# Designing a minibinder against a deoxynucleoside kinase domain

The target is a deoxynucleoside kinase domain-containing protein from Synergistota.

Target sequence: MGQIQIIVEGMTASGKSTVVNLLSERLGFKVMPEEFRDQHDLLSRFHHDRKWAFPMQLNFLVTRFAQYLCASEEDHYILDRSVFGDKVYATLYYKQGYFRDSQFGCYLTLYDSLLRYTKAPRLLILVHCPFEEIMRRIHARGREDEIAAGEEYWRMLYNAYAPFIDFVKMEMDIPNFLVLDLSDPNFIHTPERVDRFLDEVRSFFPDRFGGETGTGR

Starting binder: MSSKQKDFLEVLVEMLKVIFRNNSDPEFREMFVDFFKDFLERSGLFDPKEVKAFYNYFKSLRDKFDK

The predicted pose of the binder on its target:
Amino acid sequence: MGQIQIIVEGMTASGKSTVVNLLSERLGFKVMPEEFRDQHDLLSRFHHDRKWAFPMQLNFLVTRFAQYLCASEEDHYILDRSVFGDKVYATLYYKQGYFRDSQFGCYLTLYDSLLRYTKAPRLLILVHCPFEEIMRRIHARGREDEIAAGEEYWRMLYNAYAPFIDFVKMEMDIPNFLVLDLSDPNFIHTPERVDRFLDEVRSFFPDRFGGETGTGR
Amino acid sequence: MSSKQKDFLEVLVEMLKVIFRNNSDPEFREMFVDFFKDFLERSGLFDPKEVKAFYNYFKSLRDKFDK
Repeated sequence: MGQIQIIVEGMTASGKSTVVNLLSERLGFKVMPEEFRDQHDLLSRFHHDRKWAFPMQLNFLVTRFAQYLCASEEDHYILDRSVFGDKVYATLYYKQGYFRDSQFGCYLTLYDSLLRYTKAPRLLILVHCPFEEIMRRIHARGREDEIAAGEEYWRMLYNAYAPFIDFVKMEMDIPNFLVLDLSDPNFIHTPERVDRFLDEVRSFFPDRFGGETGTGR
Repeated sequence: MSSKQKDFLEVLVEMLKVIFRNNSDPEFREMFVDFFKDFLERSGLFDPKEVKAFYNYFKSLRDKFDK
């Protein structure tokens, strides 16, 4: 019997991977391996024809639920992204007209049905970064598909994440939430800020870090 | 199979039927069968013999809807 320790969520270029690595290296959590299989080349198909959006999102949904179930078998896993973030994308694509009403209905029914077989994580962390910094990071990374998506697309996604914590609270009774603001690109190089963040995370795991969260002594 | 595994599989089968009913494109239906097979494999809930049997069942179900 197990439970996911931490889910880390955040939009593209928010700094999520930095946070996941920090938690793994400094606090000893293990990152659930991702073995995503795109056997039908759906990402490429979607970029050329939006009709592939629904099969693509359905594939993400079942993949994320499989990872969730596997990560729930032990008491040491971090999930990097989850079904909650995937639903943000699927909802955005529906609003953009890429899904028929009946397709989005199928997505929601499957999502809700599978969610009943999951246990809450102990902590969900949302990594937040101001939109201007997200755009700067997207352009600095220079990935053709991300740049081609355009500023309007990224702004819509950014705004879709605004209600994220309230949305997840309606989906699942998660005991602890934390929002980490990475507006400062030098966060990882500022030991005092990093230590404060790690101390706050430790405080949610007294069974694991009870003696380690105390100052000195 | 345990009672919990049977209940879970029944949910998956009913969801696949709903998805097929609402998506008539044969190429989509082929993909959905593959997604659900992959899900059964990765979930760790079923052994390889069971996964193969359910994969074959999913394909037969798709064929009924493709008529």

Every complex described here is a computed model, so all binding outcomes are predictions rather than measurements.

## Helix 2 beside the target's charged loop

The first variant, Arg42Glu in binder helix 2, gives a large predicted loss against the starting design, our initial template. The arginine rests against target Glu35 and hydrogen-bonds to its backbone, although it also lies near the like-charged target Arg37. The glutamate variant cannot be placed reliably, so repulsion from Glu35 is only a possible explanation.

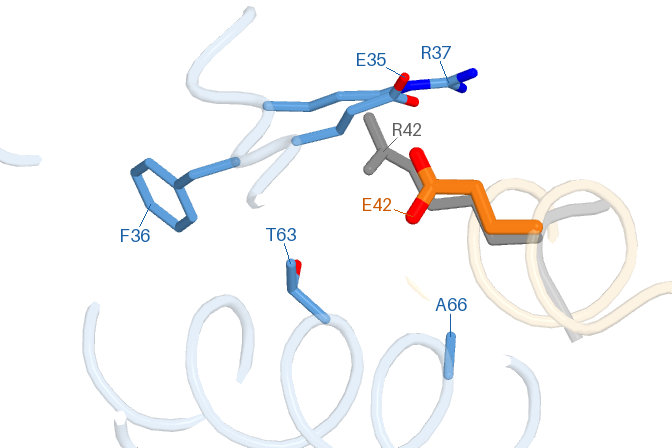
Arg42Glu, with the old side chain in gray, the new one in orange, and target residues including Glu35 and Arg37 in blue. Throughout, dashed lines are the polar contacts of just the one model drawn; some don't hold up in repeat predictions, and the text doesn't count them.

Arg42Met, at the same position, comes out ahead in the prediction. Methionine gives up the hydrogen bond but lies against target Glu35, Arg37 and Thr63. A flexible, neutral chain plausibly suits a site flanked by both charges, since it repels neither. This variant becomes the template.

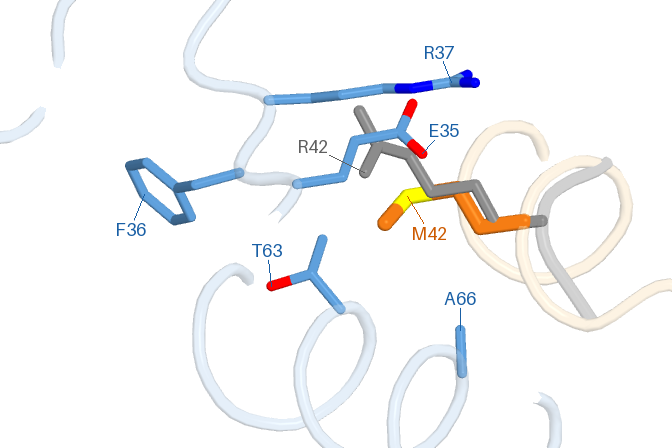
Arg42Met among target Glu35, Arg37 and Thr63.

## The hydrophobic center

Ile19Val in helix 1 with Phe39Gln in helix 2 is inferior by the score. Valine keeps target Leu58 but trades Cys106 for Leu110. Glutamine hydrogen-bonds to target Thr63 while losing the ring's contacts with Phe65 and Leu69. The new bond may not repay the lost nonpolar packing, though either mutation could be responsible.

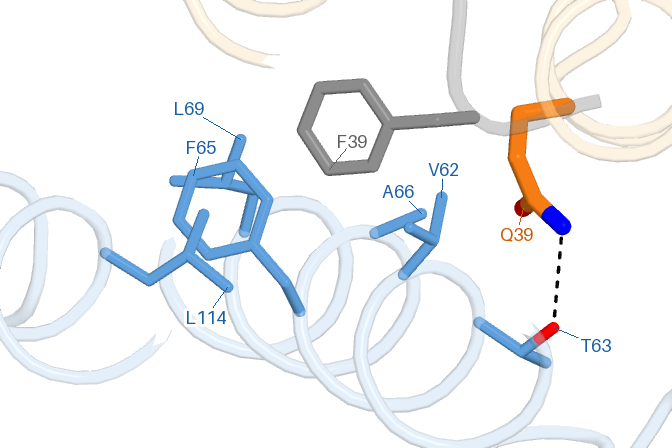
Phe39Gln with target Val62, Thr63, Phe65 and Leu69.

Pairing Ile19Met with Phe39Val is predicted to be severely damaging. Methionine likewise exchanges target Cys106 for Leu110, and valine reaches only target Val62 and Ala66. Being hydrophobic may not be enough at binder position 39 if the side chain is short, but the two effects cannot be separated.

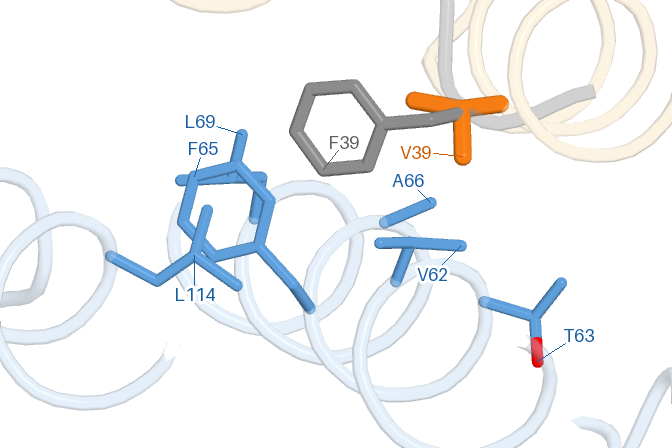
Phe39Val with target Val62, Phe65, Ala66 and Leu69.

Phe32Tyr with Phe35Tyr, both in helix 2, falls far behind in the prediction. In the template, these rings together cover target Leu42, Phe54, Pro55, Leu58 and Asn59. No dependable arrangement emerges for the variant. One possibility is that this largely nonpolar surface buries the added hydroxyls without offering hydrogen-bond partners.

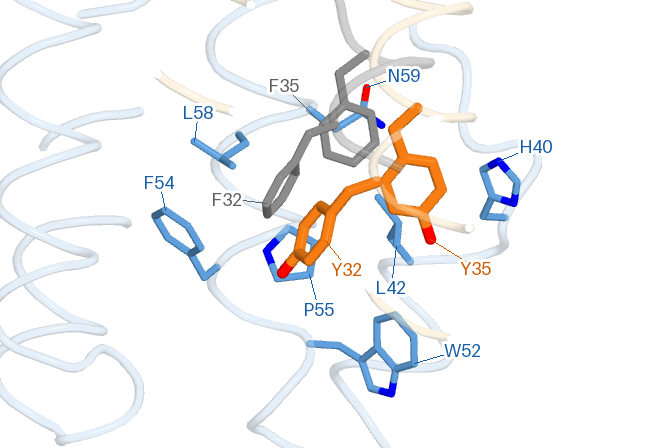
Phe32Tyr and Phe35Tyr with target Leu42, Phe54, Pro55, Leu58 and Asn59.

## Contacts along both helices

Glu41Asp in helix 2 leaves the prediction essentially unchanged and is not kept. Either acid forms a salt bridge with target Arg37, which suggests that side-chain length matters little here.

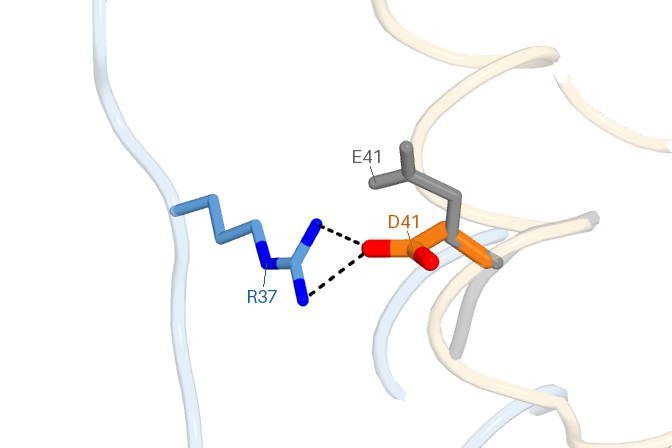
Glu41Asp beside target Arg37.

Phe8Leu in helix 1 with Met31Ile in helix 2 yields a predicted gain. Leucine retains target Tyr117 but lets go of Leu69 and Leu114, while isoleucine retains target His40 and Trp52 but loses Leu42. These reduced contacts do not explain the gain, and neither mutation can be credited alone. Both join Met42 in the template.

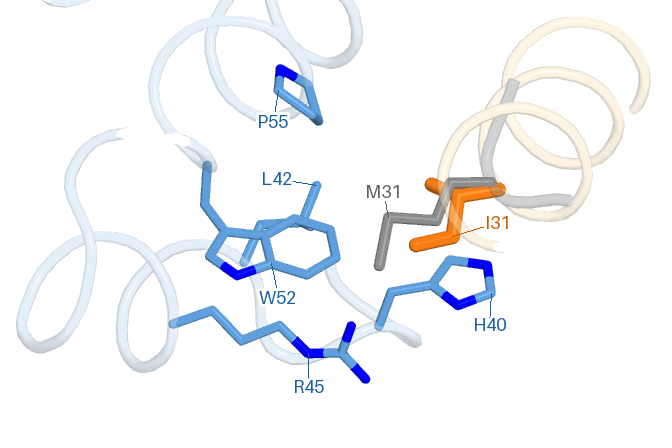
Met31Ile with target His40, Leu42 and Trp52.

A large predicted loss follows from Ile19Thr. Isoleucine nestles against target Leu58 and Cys106, whereas threonine only grazes target Phe54. Contacts also shift along helix 1, with binder Val11 leaving target Tyr117 and binder Met15 leaving target Thr109. A smaller, more polar residue probably anchors this helix poorly.

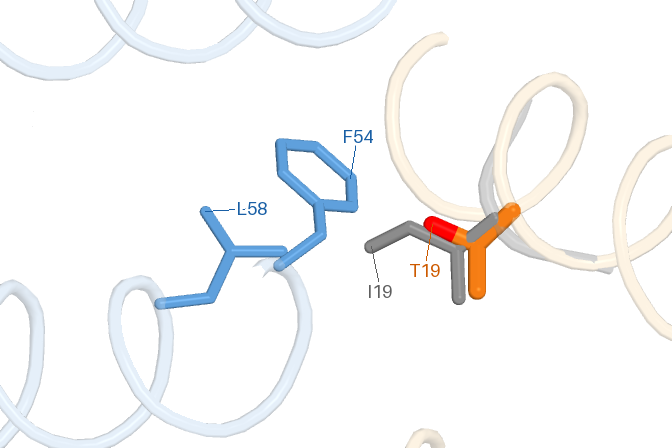
Ile19Thr near target Phe54 and Leu58, with the old binder laid onto the new pose.

## Helix 2 and its polar edges

Glu27Lys with Phe39His is far inferior by the score. The template's glutamate forms a salt bridge with target Arg45, and its phenylalanine spans target Val62, Phe65, Ala66, Leu69 and Leu114. The modeled placement of the variant is uncertain. Charge repulsion and a polar ring in a greasy patch are both plausible causes.

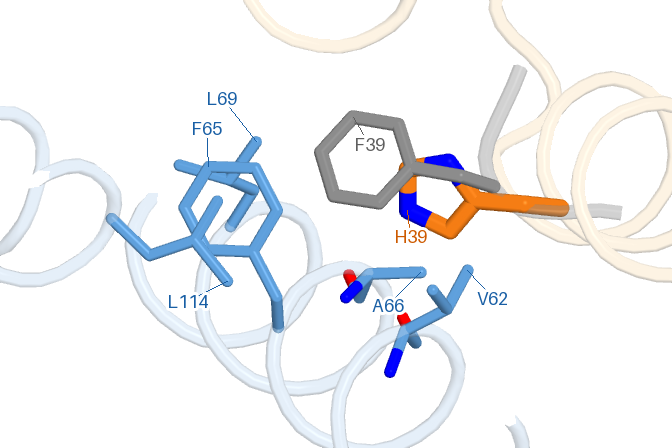
Phe39His with target Val62, Phe65, Leu69 and Leu114.

Phe35Met, together with Asn56Glu in helix 3, is predicted to be tolerated, with no real change, and the template stays. Methionine loses target Leu42 but preserves Pro55, Leu58 and Asn59, while binder Ile31 picks up target Leu42, perhaps compensating. Binder position 56 makes no lasting target contact in either form.

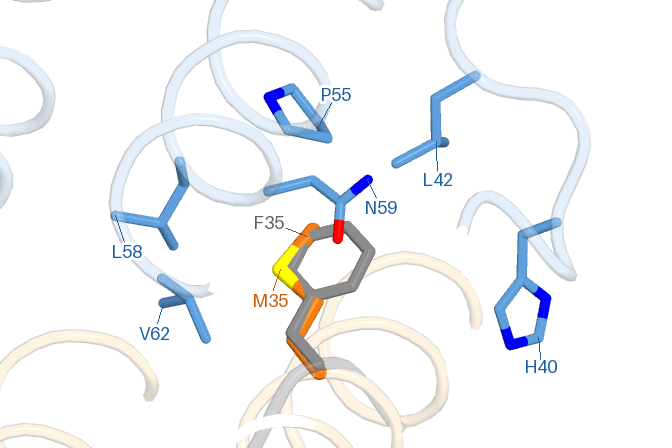
Phe35Met with target Leu42, Pro55, Leu58 and Asn59.

Glu27Leu plus Asp38Glu comes out behind in the prediction. Leucine still touches target Trp52 but cannot pair with Arg45. The longer acid at binder position 38 exchanges its salt bridge to target Arg37 for a hydrogen bond to target Gln39. Losing either charge pair could account for the result.

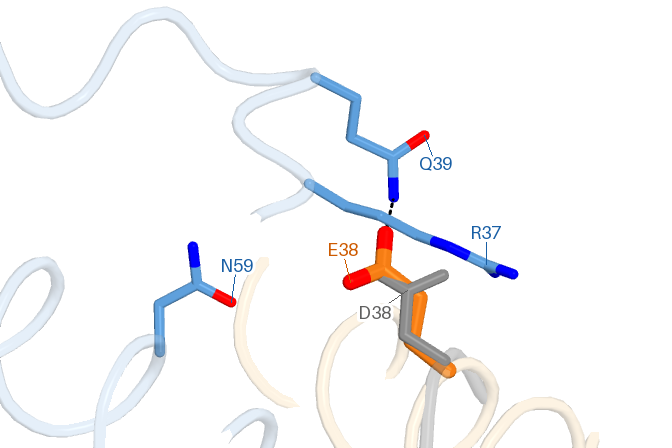
Asp38Glu with target Arg37, Gln39 and Asn59.

## Helix 1 near target Tyr117

Lys4Phe brings a predicted loss. The lysine has no steady partner on the target, whereas phenylalanine leans on target Tyr117. The contacts do not explain the loss, a reminder that an added contact need not improve a design.

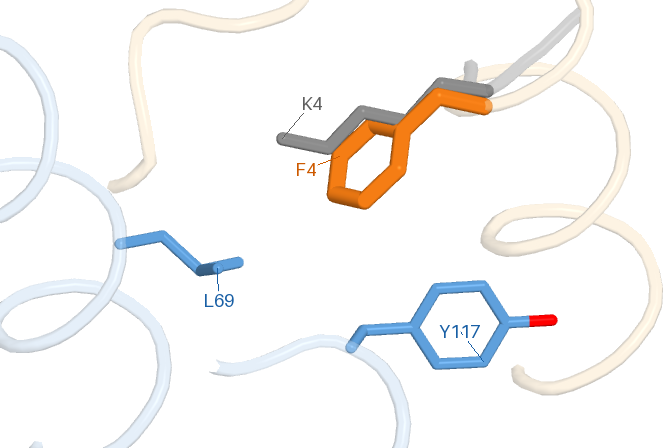
Lys4Phe near target Leu69 and Tyr117.

Combining Leu8Lys with Glu41Asp is predicted to be highly damaging. Lysine keeps target Tyr117 and adds Leu69, and aspartate preserves the bridge to target Arg37. Because Glu41Asp alone was neutral on an earlier template, suspicion falls on the lysine, which brings a charge against hydrophobic residues.

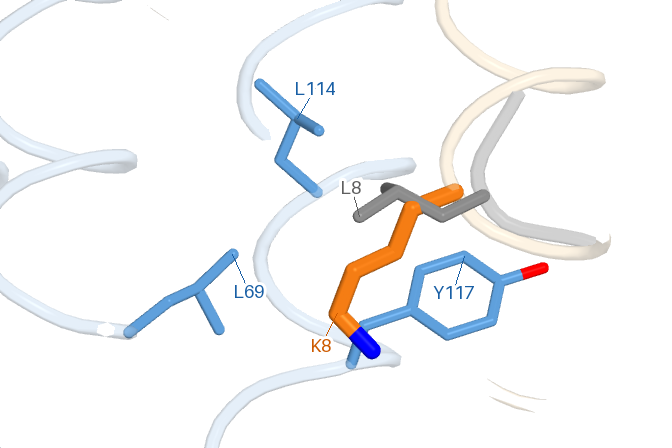
Leu8Lys with target Leu69, Leu114 and Tyr117.

## Helix 2 against the target's helical face

Glu27Gln with Phe39Ile ends up far behind in the prediction. Glutamine stays on target Trp52 but forfeits the salt bridge to Arg45. Isoleucine holds target Val62 and Phe65 but misses Ala66, Leu69 and Leu114. Lost charge and shorter reach may both contribute.

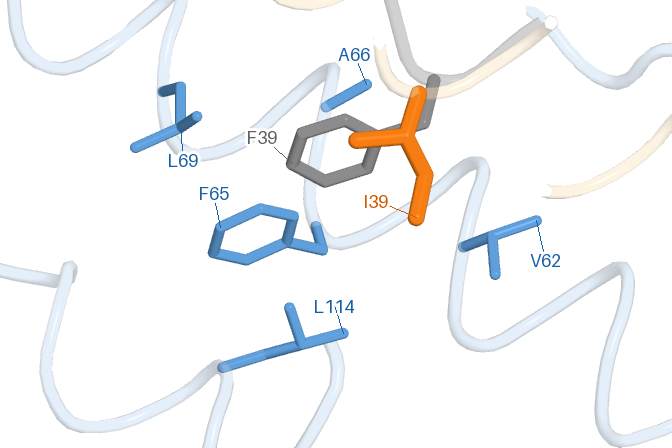
Phe39Ile with target Val62, Phe65, Ala66 and Leu69.

For Phe35Tyr with Ser43Arg, the predicted loss is large. Tyrosine keeps target Leu42 and Asn59 but leaves Pro55 and Leu58, and arginine meets target Cys70 where serine met Ala66. The hydroxyl may displace the ring, or the bulky arginine may shift the helix.

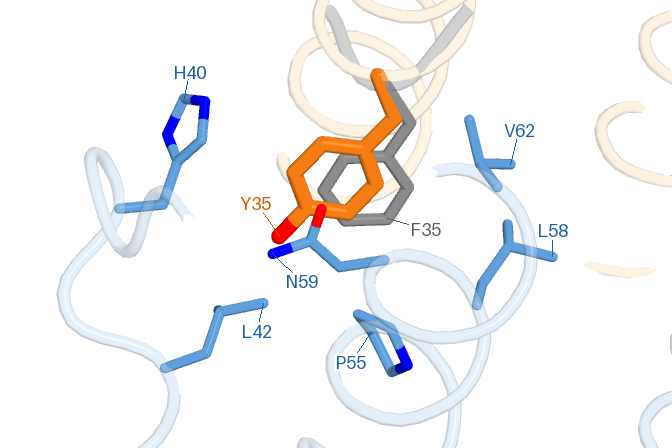
Phe35Tyr with target Leu42, Pro55, Leu58 and Asn59.

Phe39Leu with Ser43Ile is markedly inferior by the score. Leucine covers target Val62, Phe65 and Ala66 but not Leu69 or Leu114. Isoleucine keeps target Ala66 and takes over Leu69, while binder Met42 loses target Thr63. Two aliphatic chains may fit this patch less well than a ring with a small neighbor.

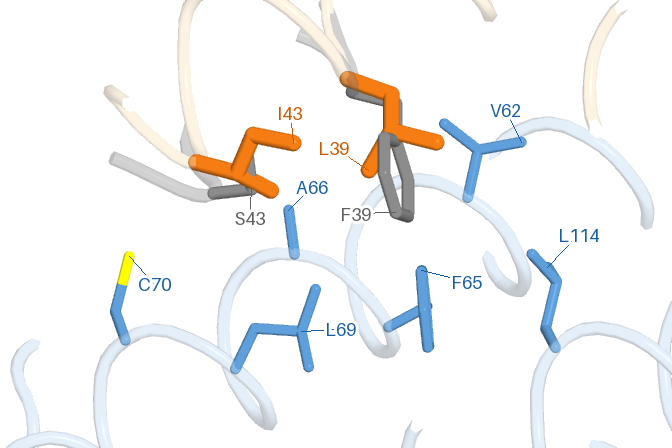
Phe39Leu and Ser43Ile with target Val62, Phe65, Ala66 and Leu69.

## The margins of the interface

Asp7Ala in helix 1 with Met42Leu comes out about level in the prediction and is not adopted. Alanine stays against target Tyr117 without the aspartate's backbone hydrogen bond. Leucine retains target Arg37 but not Glu35 or Thr63. Unless the effects offset each other, those lost contacts seem dispensable.

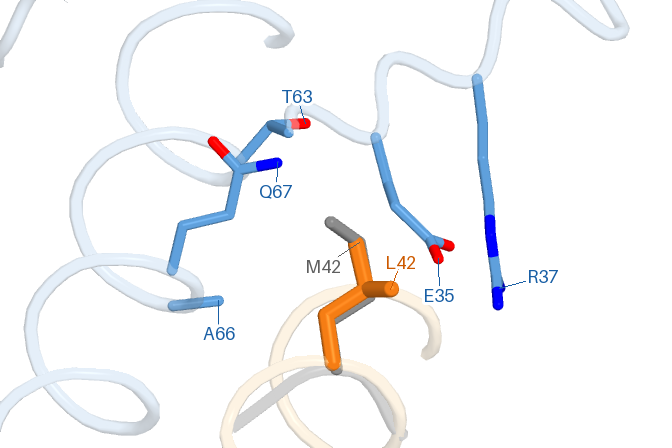
Met42Leu with target Glu35, Arg37 and Thr63.

Val18Lys in helix 1 is predicted to be damaging. Valine only brushes target Cys106, while lysine settles against it. The closer contact may not cover the cost of partly burying a charge that gains no salt bridge.

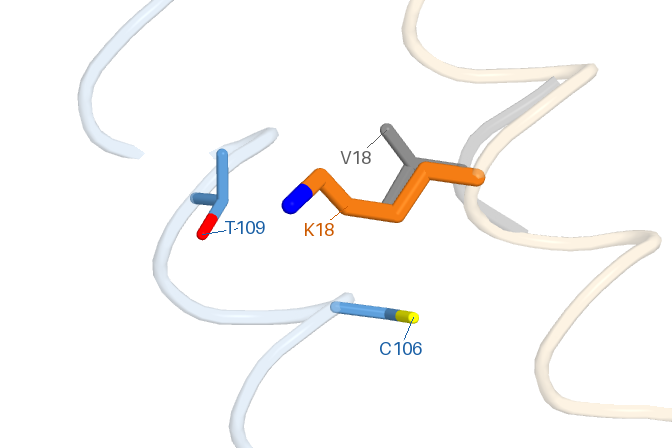
Val18Lys near target Cys106 and Thr109.

## The interface as a whole

The best design carries Phe8Leu, Met31Ile and Arg42Met. It comes out far ahead of the starting binder in the prediction, with a confidently modeled interface.

Final binder: MSSKQKDLLEVLVEMLKVIFRNNSDPEFREIFVDFFKDFLEMSGLFDPKEVKAFYNYFKSLRDKFDK

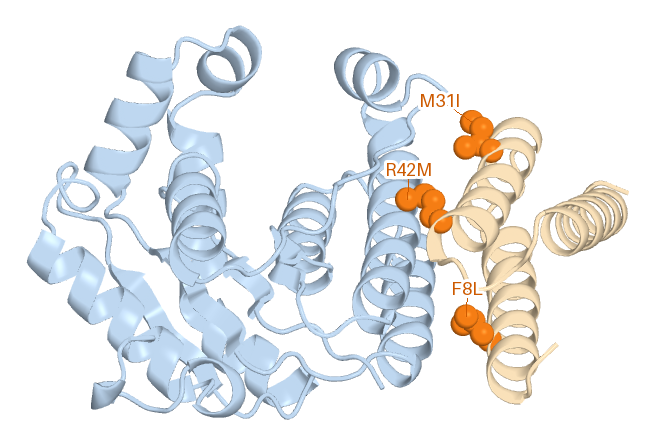
The final complex, with the target in pale blue, the binder in pale orange, and the side chains changed from the start as orange spheres.

The predictions favor a hydrophobic center built from two binder helices. On helix 1, Ile19 meets target Leu58 and Cys106, Met15 meets target Thr109 and Leu110, and Leu8 and Val11 lie against target Tyr117. On helix 2, Phe28, Ile31, Phe32 and Phe35 cover the surface around target Trp52, Pro55 and Leu58, with methionine tolerated at position 35. Binder Phe39 spans the patch around target Phe65. Every variant replacing it falls behind, although each carries a second mutation.

At the edges, the predictions favor a neutral, nonpolar residue at binder position 42. They also support keeping binder Glu27 opposite target Arg45, and binder Asp38 and either acid at position 41 opposite target Arg37.

They argue against a small polar residue at binder position 19, lysine at 18 and phenylalanine at 4. On the weaker evidence of paired mutations, they also discourage lysine at 8, tyrosine at 32 or 35, and bulky side chains at 43.